Scientist: The surface this binder covers on the nitroreductase MT1609 takes in the N-terminal helix, a short strand, several loops bearing aromatic side chains, and part of a later helix.

The target sequence is: MSNFNDQVIADFNANGGQPGGYFEGKPVLLLHAIGAKSGVERTQPLMYLRENDTGPWYVFASYGGAPNNPAWYHNVLAHPDFDISVGDGKTISRLPVRASVVDGEDRDTIYARMASLFPQFADYEKKTTREAIPVIALTPRAA

The starting minibinder, 79 residues long, is: MTLDEVVQKLTDEDLADIIDFVRDQPGEEISATRGSSLEEKREAVREFLEKLASPILDVFKKNFEKVDPASLLNTLLSQ

The predicted pose of the binder on its target:
């Protein structure tokens, strides 16, 4: 049985950062976060929101609407300096970023924008028993 | 396909792998371990999947027989 994460990463790499299948037509980055306990880099594909060329990439700790935050959320809080990979369909860039939690009304605004573009994010919010699904801003940093 | 049908089609090893994945997540409480009985593992996995929103469950139901189910969940839940 093949590893789905590896398949998505391979598609991402082969197609300039635009994987097919489930992720076709969706904005995807590779999160190269560092495990909170292990200290080992782990790569996973995440959907993101980015609405201007100078702003952060936003990622969403949705966990399919389950009651707890995903492991990557805890990893980026424990080790907030790491890399992402992003692409335009032709070229993939690996960039250093710093993670920060988006709070308050800004979180609500950004989450609502994501849900307007991708309705499953509204379903996650309806399903979860968490007070709010965390939104993480990934801001470029100097290497 | 219902969640009961899904958990019946998952092998003992698939169920164990899913349980290990869920137990590794901070704050997750799941009633079974890899060494639990088949039926205990089925019930634990069913209870976890019930917590997920329908769009994720639909993707899981369509694909869990084609790829490693634990890796599928790991990727889908990262979203």
């Amino acid at each position: 049985m093949s590893n789905f994460n590896d398949q998505v990463i391979a598609d991402f790499n082969a197609n300039g950062g635009q994987p097919g299948g489930y992720f076709e037509g969706k904005p995807v980055l590779l999160l190269h976060a560092i495990g909170a306990k292990s200290g080992v880099e782990r790569t996973q594909p995440l959907m993101y929101l980015r609405e201007n060329d100078t702003g952060p990439w936003y990622v969403f700790a949705s966990y399919g609407g389950a009651p707890n935050n995903p492991a990557w959320y805890h990893n980026v809080l424990a080790h907030p300096d790491f890399d992402i990979s992003v692409g335009d369909g032709k070229t993939i860039s690996r960039l250093p970023v710093r993670a920060s939690v988006v709070d308050g009304e800004d979180r609500d605004t950004i989450y609502a924008r994501m849900a307007s573009l991708f309705p499953q994010f509204a379903d996650y919010e309806k399903k979860t028993t968490r007070e709010a699904i965390p939104v993480i801003a990934l801001t470029p940093r100097a290497a | 396909m219902t969640l009961d049908e899904v958990v019946q089609k998952l092998t003992d090893e698939d169920l164990a792998d899913i349980i290990d994945f869920v137990r590794d997540q901070p704050g997750e409480e799941i009633s079974a371990t890899r060494g639990s009985s088949l039926e205990e593992k089925r019930e634990a996995v069913r209870e976890f999947l019930e917590k997920l929103a329908s769009p994720i469950l639909d993707v899981f139901k369509k694909n869990f027989e084609k790829v490693d189910p634990a890796s599928l969940l790991n990727t889908l839940l990262s979203q």

Colleague: All the structures and outcomes we discuss are computed predictions, and none is measured. Each candidate adds mutations to the best design so far, and they carry forward only if predicted binding improves.

Scientist: Binder Ala53, in a loop, shares a backbone hydrogen bond with target Gly64 and rests against target Asp123, Tyr124 and Lys127. How would Ala53Glu change engagement?

Colleague: It greatly weakens predicted engagement, leaving no reliable binding pose. A longer, acidic side chain may be crowded here and repelled by target Asp123.

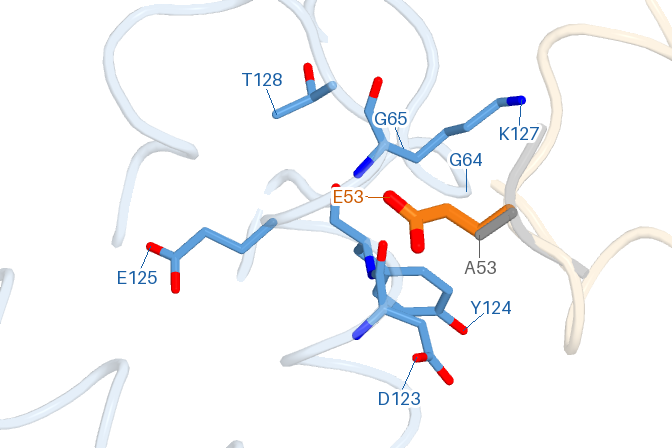
Ala53Glu overlaid on the earlier pose, with the old side chain gray, the new one orange, and target residues including Gly64, Asp123, Tyr124 and Lys127 blue. These views use one predicted model apiece and draw its polar contacts as dashes; the text counts only contacts that most of the models share.

Scientist: Binder Leu77, in helix 5, lies against target Tyr63, and their backbones hydrogen-bond. True or false: Leu77Phe binds about as well as the starting design?

Colleague: False; predicted binding is far worse, with no dependable placement. The backbone bond probably holds this position too close to accommodate a rigid ring.

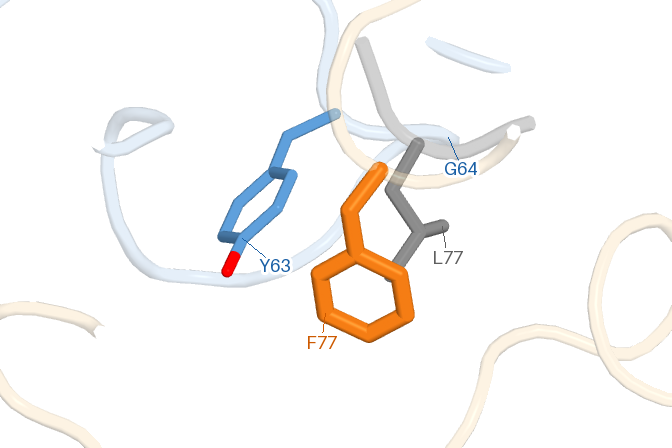
Leu77Phe beside target Tyr63 and Gly64.

Scientist: Binder Phe21 in helix 2 grazes target Tyr63, while binder Ser71 in helix 5 contacts target Asn3 and hydrogen-bonds to the target's Phe4 backbone. Does Phe21Leu/Ser71Leu affect binding?

Colleague: It seems to: predicted binding weakens sharply, and the pose becomes uncertain. Losing serine's hydrogen bond is a plausible cause, though either mutation could be responsible.

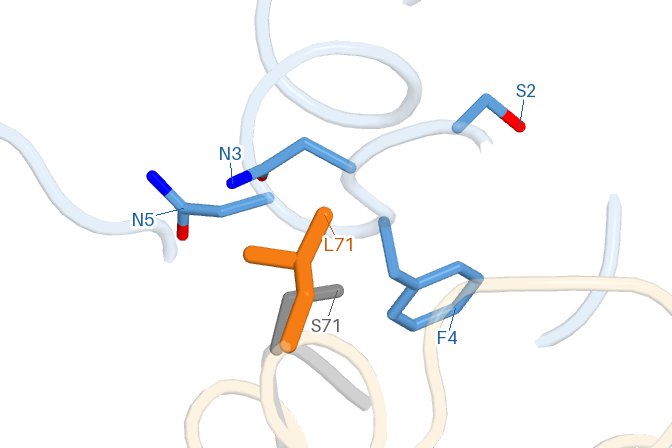
Ser71Leu overlaid on the earlier pose, near target Asn3, Phe4 and Asn5.

Scientist: I only have budget for improvements. Does Leu72Asn qualify? That helix 5 leucine sits against target Phe4.

Colleague: It doesn't; predicted binding falls steeply, and no clear pose emerges. A polar amide is probably a poor partner for the phenyl ring.

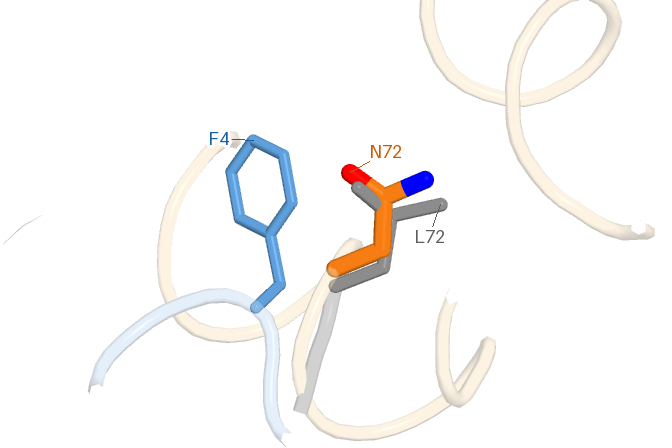
Leu72Asn beside target Phe4.

Scientist: Binder Phe48 in helix 3 skims target Tyr63, and the binder's loop residue Leu52 brushes target Tyr63, Gly64, Ala66 and Lys127. Is Phe48Tyr/Leu52Ser stronger or weaker?

Colleague: Weaker in the prediction, without a trustworthy pose. Such light contacts explain little. These hydrophobic residues may support the binder's own fold.

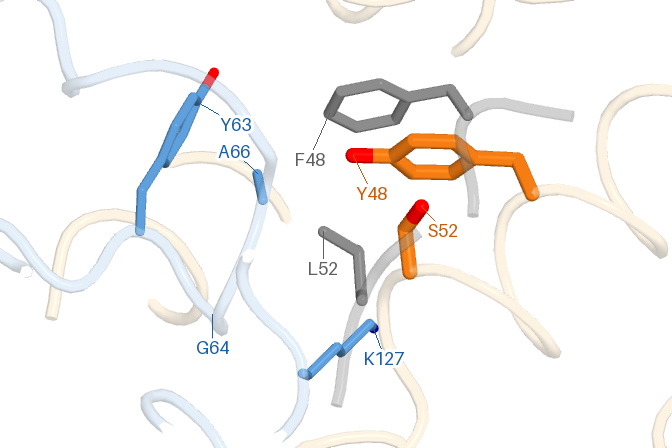
Phe48Tyr/Leu52Ser with target Tyr63, Gly64, Ala66 and Lys127.

Scientist: Is Leu52Trp alone, at that same lightly touching position, likely to be harmful?

Colleague: Yes, it is predicted to be very harmful, and the binder finds no settled position. Since the candidate with serine also suffers, the site may need something close to leucine's size and shape.

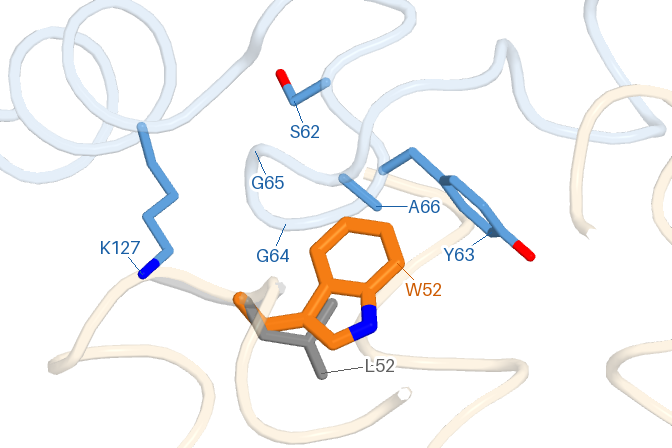
Leu52Trp overlaid on the earlier pose, near target Tyr63, Gly64, Ala66 and Lys127.

Scientist: Binder Lys51, in helix 3, leans on target Pro67. What would Lys51Phe do to engagement?

Colleague: It weakens modelled engagement. Phenylalanine still meets that proline, so the contacts don't explain the loss. A flexible, charged side chain may simply suit the position better.

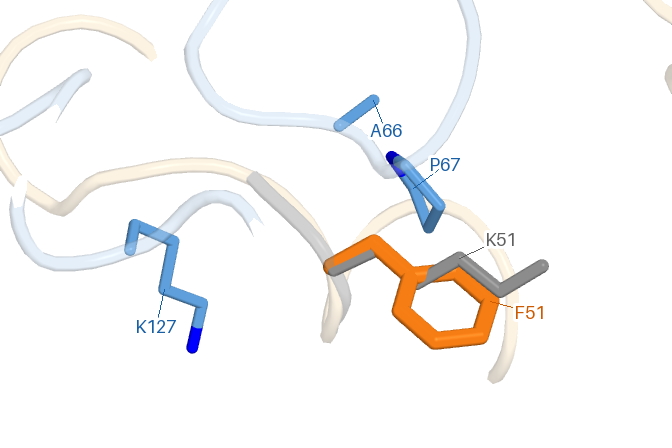
Lys51Phe near target Ala66, Pro67 and Lys127.

Scientist: Lys51Tyr/Ile56Thr changes that lysine along with a helix 4 isoleucine that contacts target Tyr124. Suppose I claim binding stays about equal. True or false?

Colleague: False; it is predicted to bind worse. The tyrosine reaches target Ala66 and Pro67, and the threonine meets target Gly64 instead of Tyr124. Binder Glu28 gains a hydrogen bond to target Tyr63, while binder Gln25 loses one to target Ala71. Either the added ring or the lost hydrophobic contact could be costly.

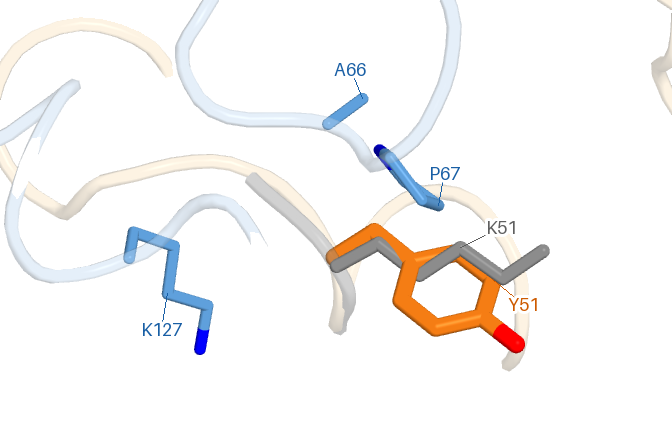
Lys51Tyr near target Ala66, Pro67 and Lys127.

Scientist: Tell me whether Ile56Gln/Thr75Ser matters. It replaces the same isoleucine, plus a helix 5 threonine that touches target Phe4 and Phe23 and hydrogen-bonds to target Asn5.

Colleague: It appears to: computed binding is much weaker, with no convincing pose. Both mutations reduce nonpolar surface beside target rings, which may be why, but their effects can't be separated.

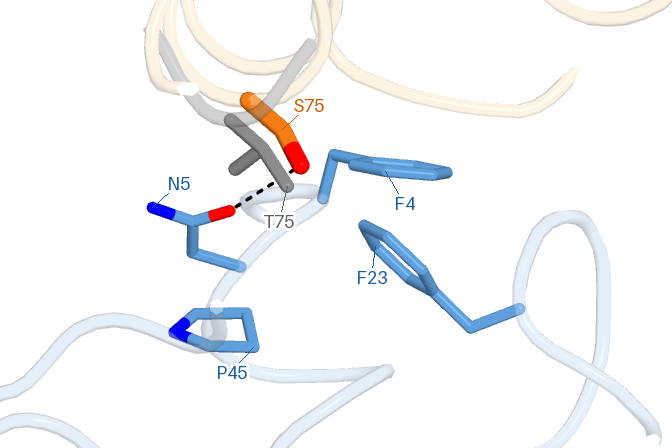
Thr75Ser among target Phe4, Asn5, Phe23 and Pro45.

Scientist: Binder Pro55 in helix 4 contacts target Gln120 and Asp123, close to where binder Ala53 bonds with target Gly64. Does Ala53Tyr/Pro55Gly earn a place in my budget?

Colleague: No; predicted binding goes down. The tyrosine contacts target Gln120, Asp123 and Tyr124 and hydrogen-bonds to that aspartate, but loses the backbone bond. The glycine makes no lasting contact, and hydrogen bonds to target Ala71 and Asn68 disappear, though one forms to target Tyr63. Extra bulk and a looser backbone may shift the binder.

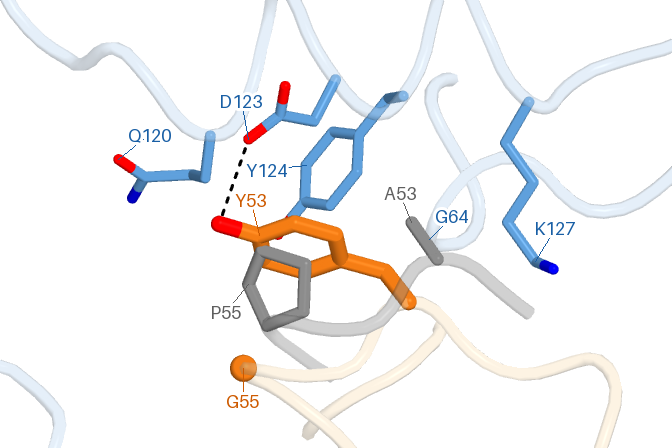
Ala53Tyr/Pro55Gly with target Gly64, Gln120, Asp123, Tyr124 and Lys127.

Scientist: Phe21Tyr/Leu72Ser alters the binder's faint contact with target Tyr63 and its packing against target Phe4. Stronger or weaker?

Colleague: Far weaker, as modelled, and the pose is unresolved. This resembles Leu72Asn, suggesting that binder position 72 needs a nonpolar side chain, although the tyrosine may contribute.

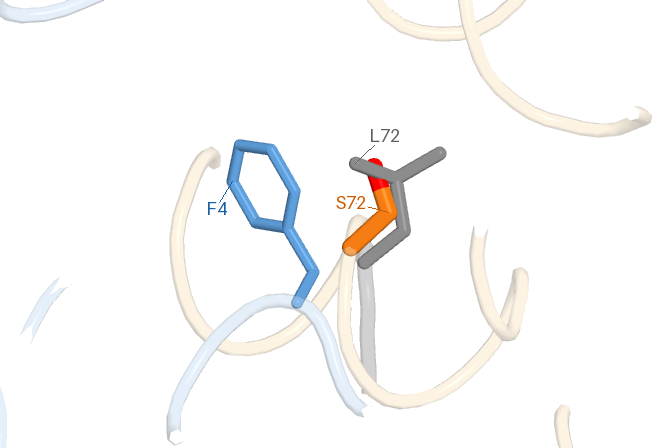
Leu72Ser beside target Phe4.

Scientist: We still have the starting design, then. Its Pro26, in helix 2, rests on target Ala71 and His74. Is Pro26Met likely to hurt?

Colleague: No, it is predicted to help, and this becomes the best design so far. Methionine lies against target Tyr63 and Ala66 and forms a backbone-to-backbone hydrogen bond with target Asn68. Unlike proline, it has a backbone NH and a flexible side chain, which may let the binder settle differently. Binder Phe21 now packs against target Tyr63, and the binder's Gln25 backbone bonds to target Asn68, while earlier hydrogen bonds from binder Gln25, Glu28 and Glu50 are lost.

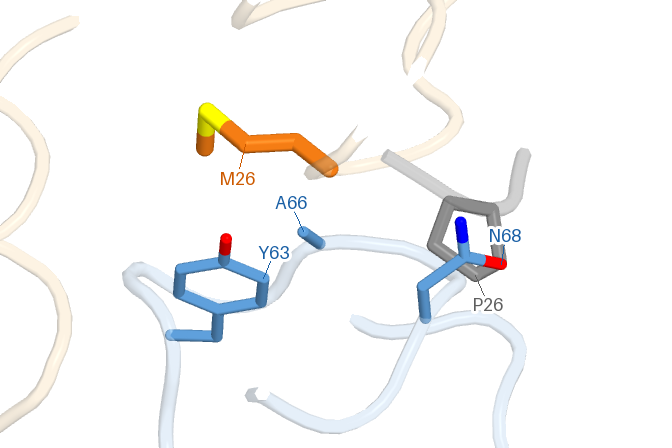
Pro26Met near target Tyr63, Ala66 and Asn68, with the old binder overlaid on the new pose.

Scientist: In that design, the binder's terminal Gln79 touches target Phe23 and Met47, hydrogen-bonds to the target backbone at Pro45 and Met47, and uses its own backbone to bond with target Ser62. How does Gln79Arg change engagement?

Colleague: Predicted engagement weakens. Arginine keeps that packing, adding contact and a hydrogen bond with target Tyr22, but the original hydrogen bonds vanish. Glutamine's amide, both donor and acceptor, probably matches the strand's backbone better.

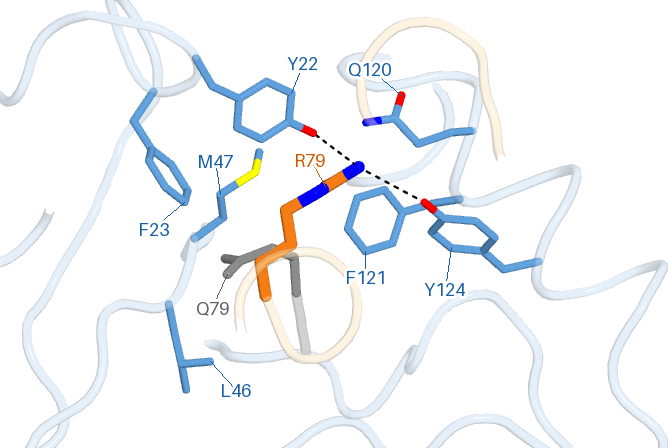
Gln79Arg among target Tyr22, Phe23, Leu46 and Met47.

Scientist: Binder Ala16, in helix 2, has no persistent contact with the target. True or false: Ala16Asn and the best design so far bind about equally?

Colleague: True, according to the prediction, so alanine stays. Asparagine makes no stable contact either, presumably because it is too far away.

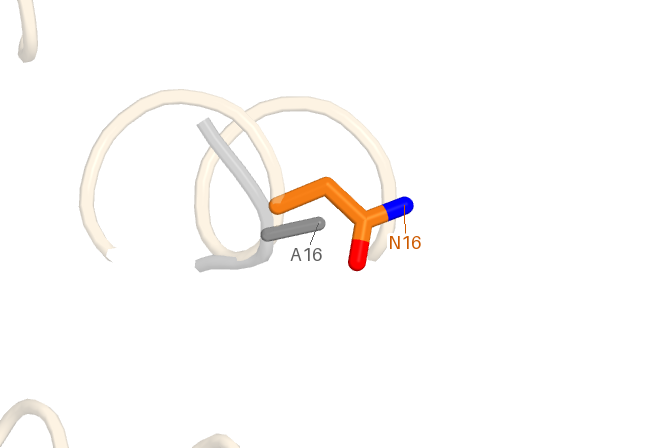
Ala16Asn, with no target residue close enough to draw.

Scientist: The binder's loop residue Glu28 now contacts target Ala66 and Pro67 and forms a salt bridge with target Lys127, while binder Ala53 only grazes target Gln120. Does Glu28Lys/Ala53Met make a difference?

Colleague: It seems to: predicted binding drops greatly, with no reliable pose. The new lysine may repel target Lys127, and methionine may be too large for its loop. Neither effect is isolated.

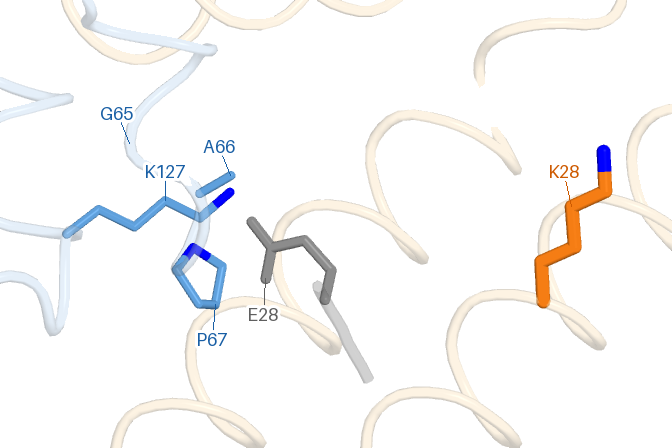
Glu28Lys overlaid on the earlier pose, near target Gly65, Ala66, Pro67 and Lys127.

Scientist: Does Glu28Trp, replacing that salt-bridging glutamate alone, qualify as an improvement?

Colleague: It doesn't; predicted binding is flat, so it isn't kept. Tryptophan covers target Gly65, Ala66 and Pro67, but the salt bridge goes, as does binder Leu77's packing against target Tyr63. Gains and losses may cancel.

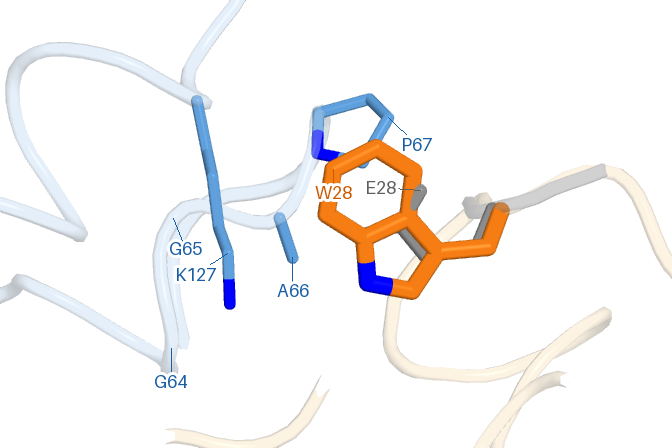
Glu28Trp beside target Gly65, Ala66, Pro67 and Lys127.

Scientist: Glu28Tyr/Leu72Met replaces the same glutamate and the leucine against target Phe4. Which word fits its binding, stronger or weaker?

Colleague: Stronger, by prediction, so both mutations join Pro26Met. Tyrosine lies against target Ala66 and Pro67 without the salt bridge, and methionine keeps the contact with target Phe4. Binder Thr75 gains target Pro45 as a partner, while binder Asp68 leaves target Met1. Since a ring alone at binder position 28 looks neutral with tryptophan, the flexible, nonpolar methionine may matter, but the credit belongs to the pair.

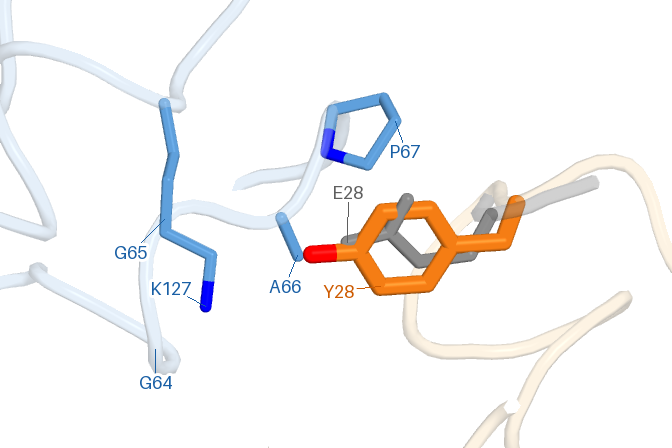
Glu28Tyr beside target Ala66, Pro67 and Lys127.

Scientist: In this design, binder Ala53 just brushes target Gln120, and binder Ser71 only skims target Asn3 and Phe4. Is Ala53Pro/Ser71Asp likely to do harm?

Colleague: No, a benefit is predicted, and both carry forward. Aspartate contacts target Asn3 and hydrogen-bonds to the target backbone at Phe4 and Asn5. A carboxylate suits the free NH groups at the start of a helix, so it probably acts as a cap. Proline touches target Tyr124 only lightly, but may contribute by stiffening the binder's loop.

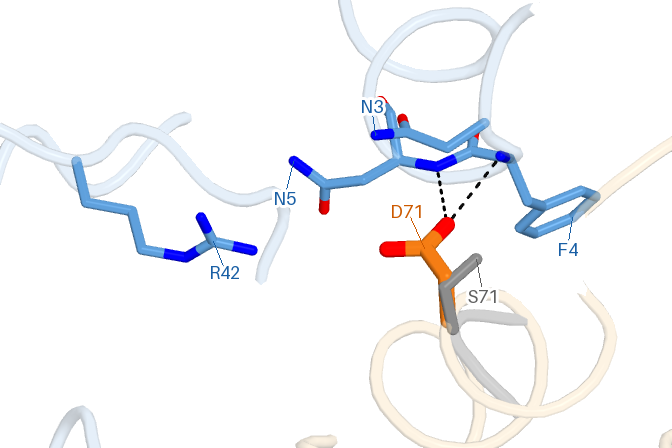
Ser71Asp with target Asn3, Phe4, Asn5 and Arg42.

Scientist: Binder Tyr28 sits on target Ala66 and Pro67, and binder Met72 on target Phe4. How would restoring the originals with Tyr28Glu/Met72Leu change engagement now?

Colleague: It weakens predicted engagement, so tyrosine and methionine stay. The restored residues keep those contacts, and the salt bridge to target Lys127 returns. However, binder Val59 leaves target Phe4, and binder Asn74 and Thr75 lose hydrogen bonds to target Tyr63 and Asn5, respectively. The tyrosine and methionine pair seems to seat the wider interface better.

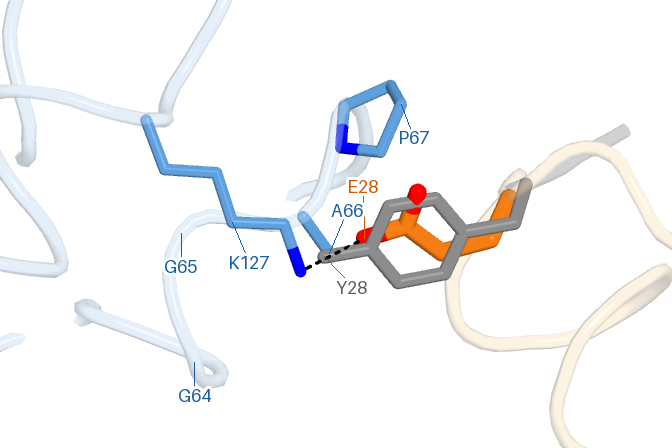
Tyr28Glu beside target Ala66, Pro67 and Lys127.

Scientist: Which design comes out best overall?

Colleague: The one carrying Pro26Met/Glu28Tyr/Ala53Pro/Ser71Asp/Leu72Met. It is predicted to bind far better than the starting design, with a confidently modelled interface.

Its sequence is: MTLDEVVQKLTDEDLADIIDFVRDQMGYEISATRGSSLEEKREAVREFLEKLPSPILDVFKKNFEKVDPADMLNTLLSQ

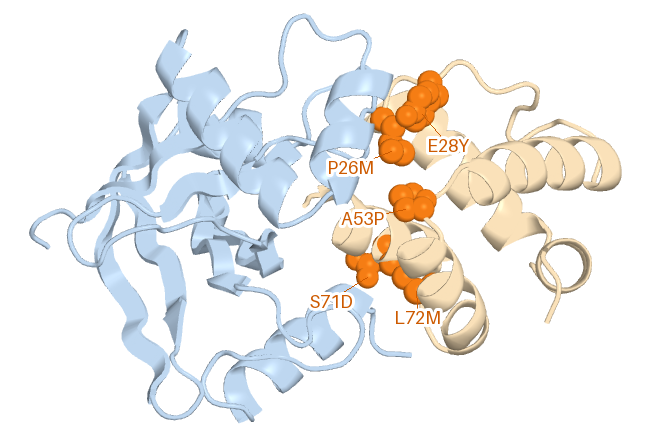
The whole final complex, with the target pale blue, the binder pale orange, and side chains that differ from the start shown as orange spheres.

Scientist: What does this target want from a binder?

Colleague: The predictions favor an interface carried largely by binder helix 5 and the terminal residue after it. Target Phe4 is surrounded by nonpolar surface from binder Val59, Val67, Met72, Thr75 and Leu76, while binder Ile56, Val59 and Leu76 cover target Tyr22. Hydrogen bonds to the target's backbone frame that patch: binder Asp71 caps the N-terminal helix, binder Leu77 pairs its backbone with target Tyr63 and Gly64, and the amide of binder Gln79 meets the strand.

Along the target loop from Tyr63 to Asn68, they favor a flexible hydrophobic residue with an available backbone at binder position 26, flanked by binder Phe21 and Tyr28. The salt bridge to target Lys127 appears dispensable.

In the binder, the predictions argue against polar residues at 72, rings at 51 or 77, tryptophan at 52, long side chains at 53 and arginine at 79. On the less certain evidence of paired mutations, they also disfavor lysine at 28, leucine at 71 and polar replacements at 56.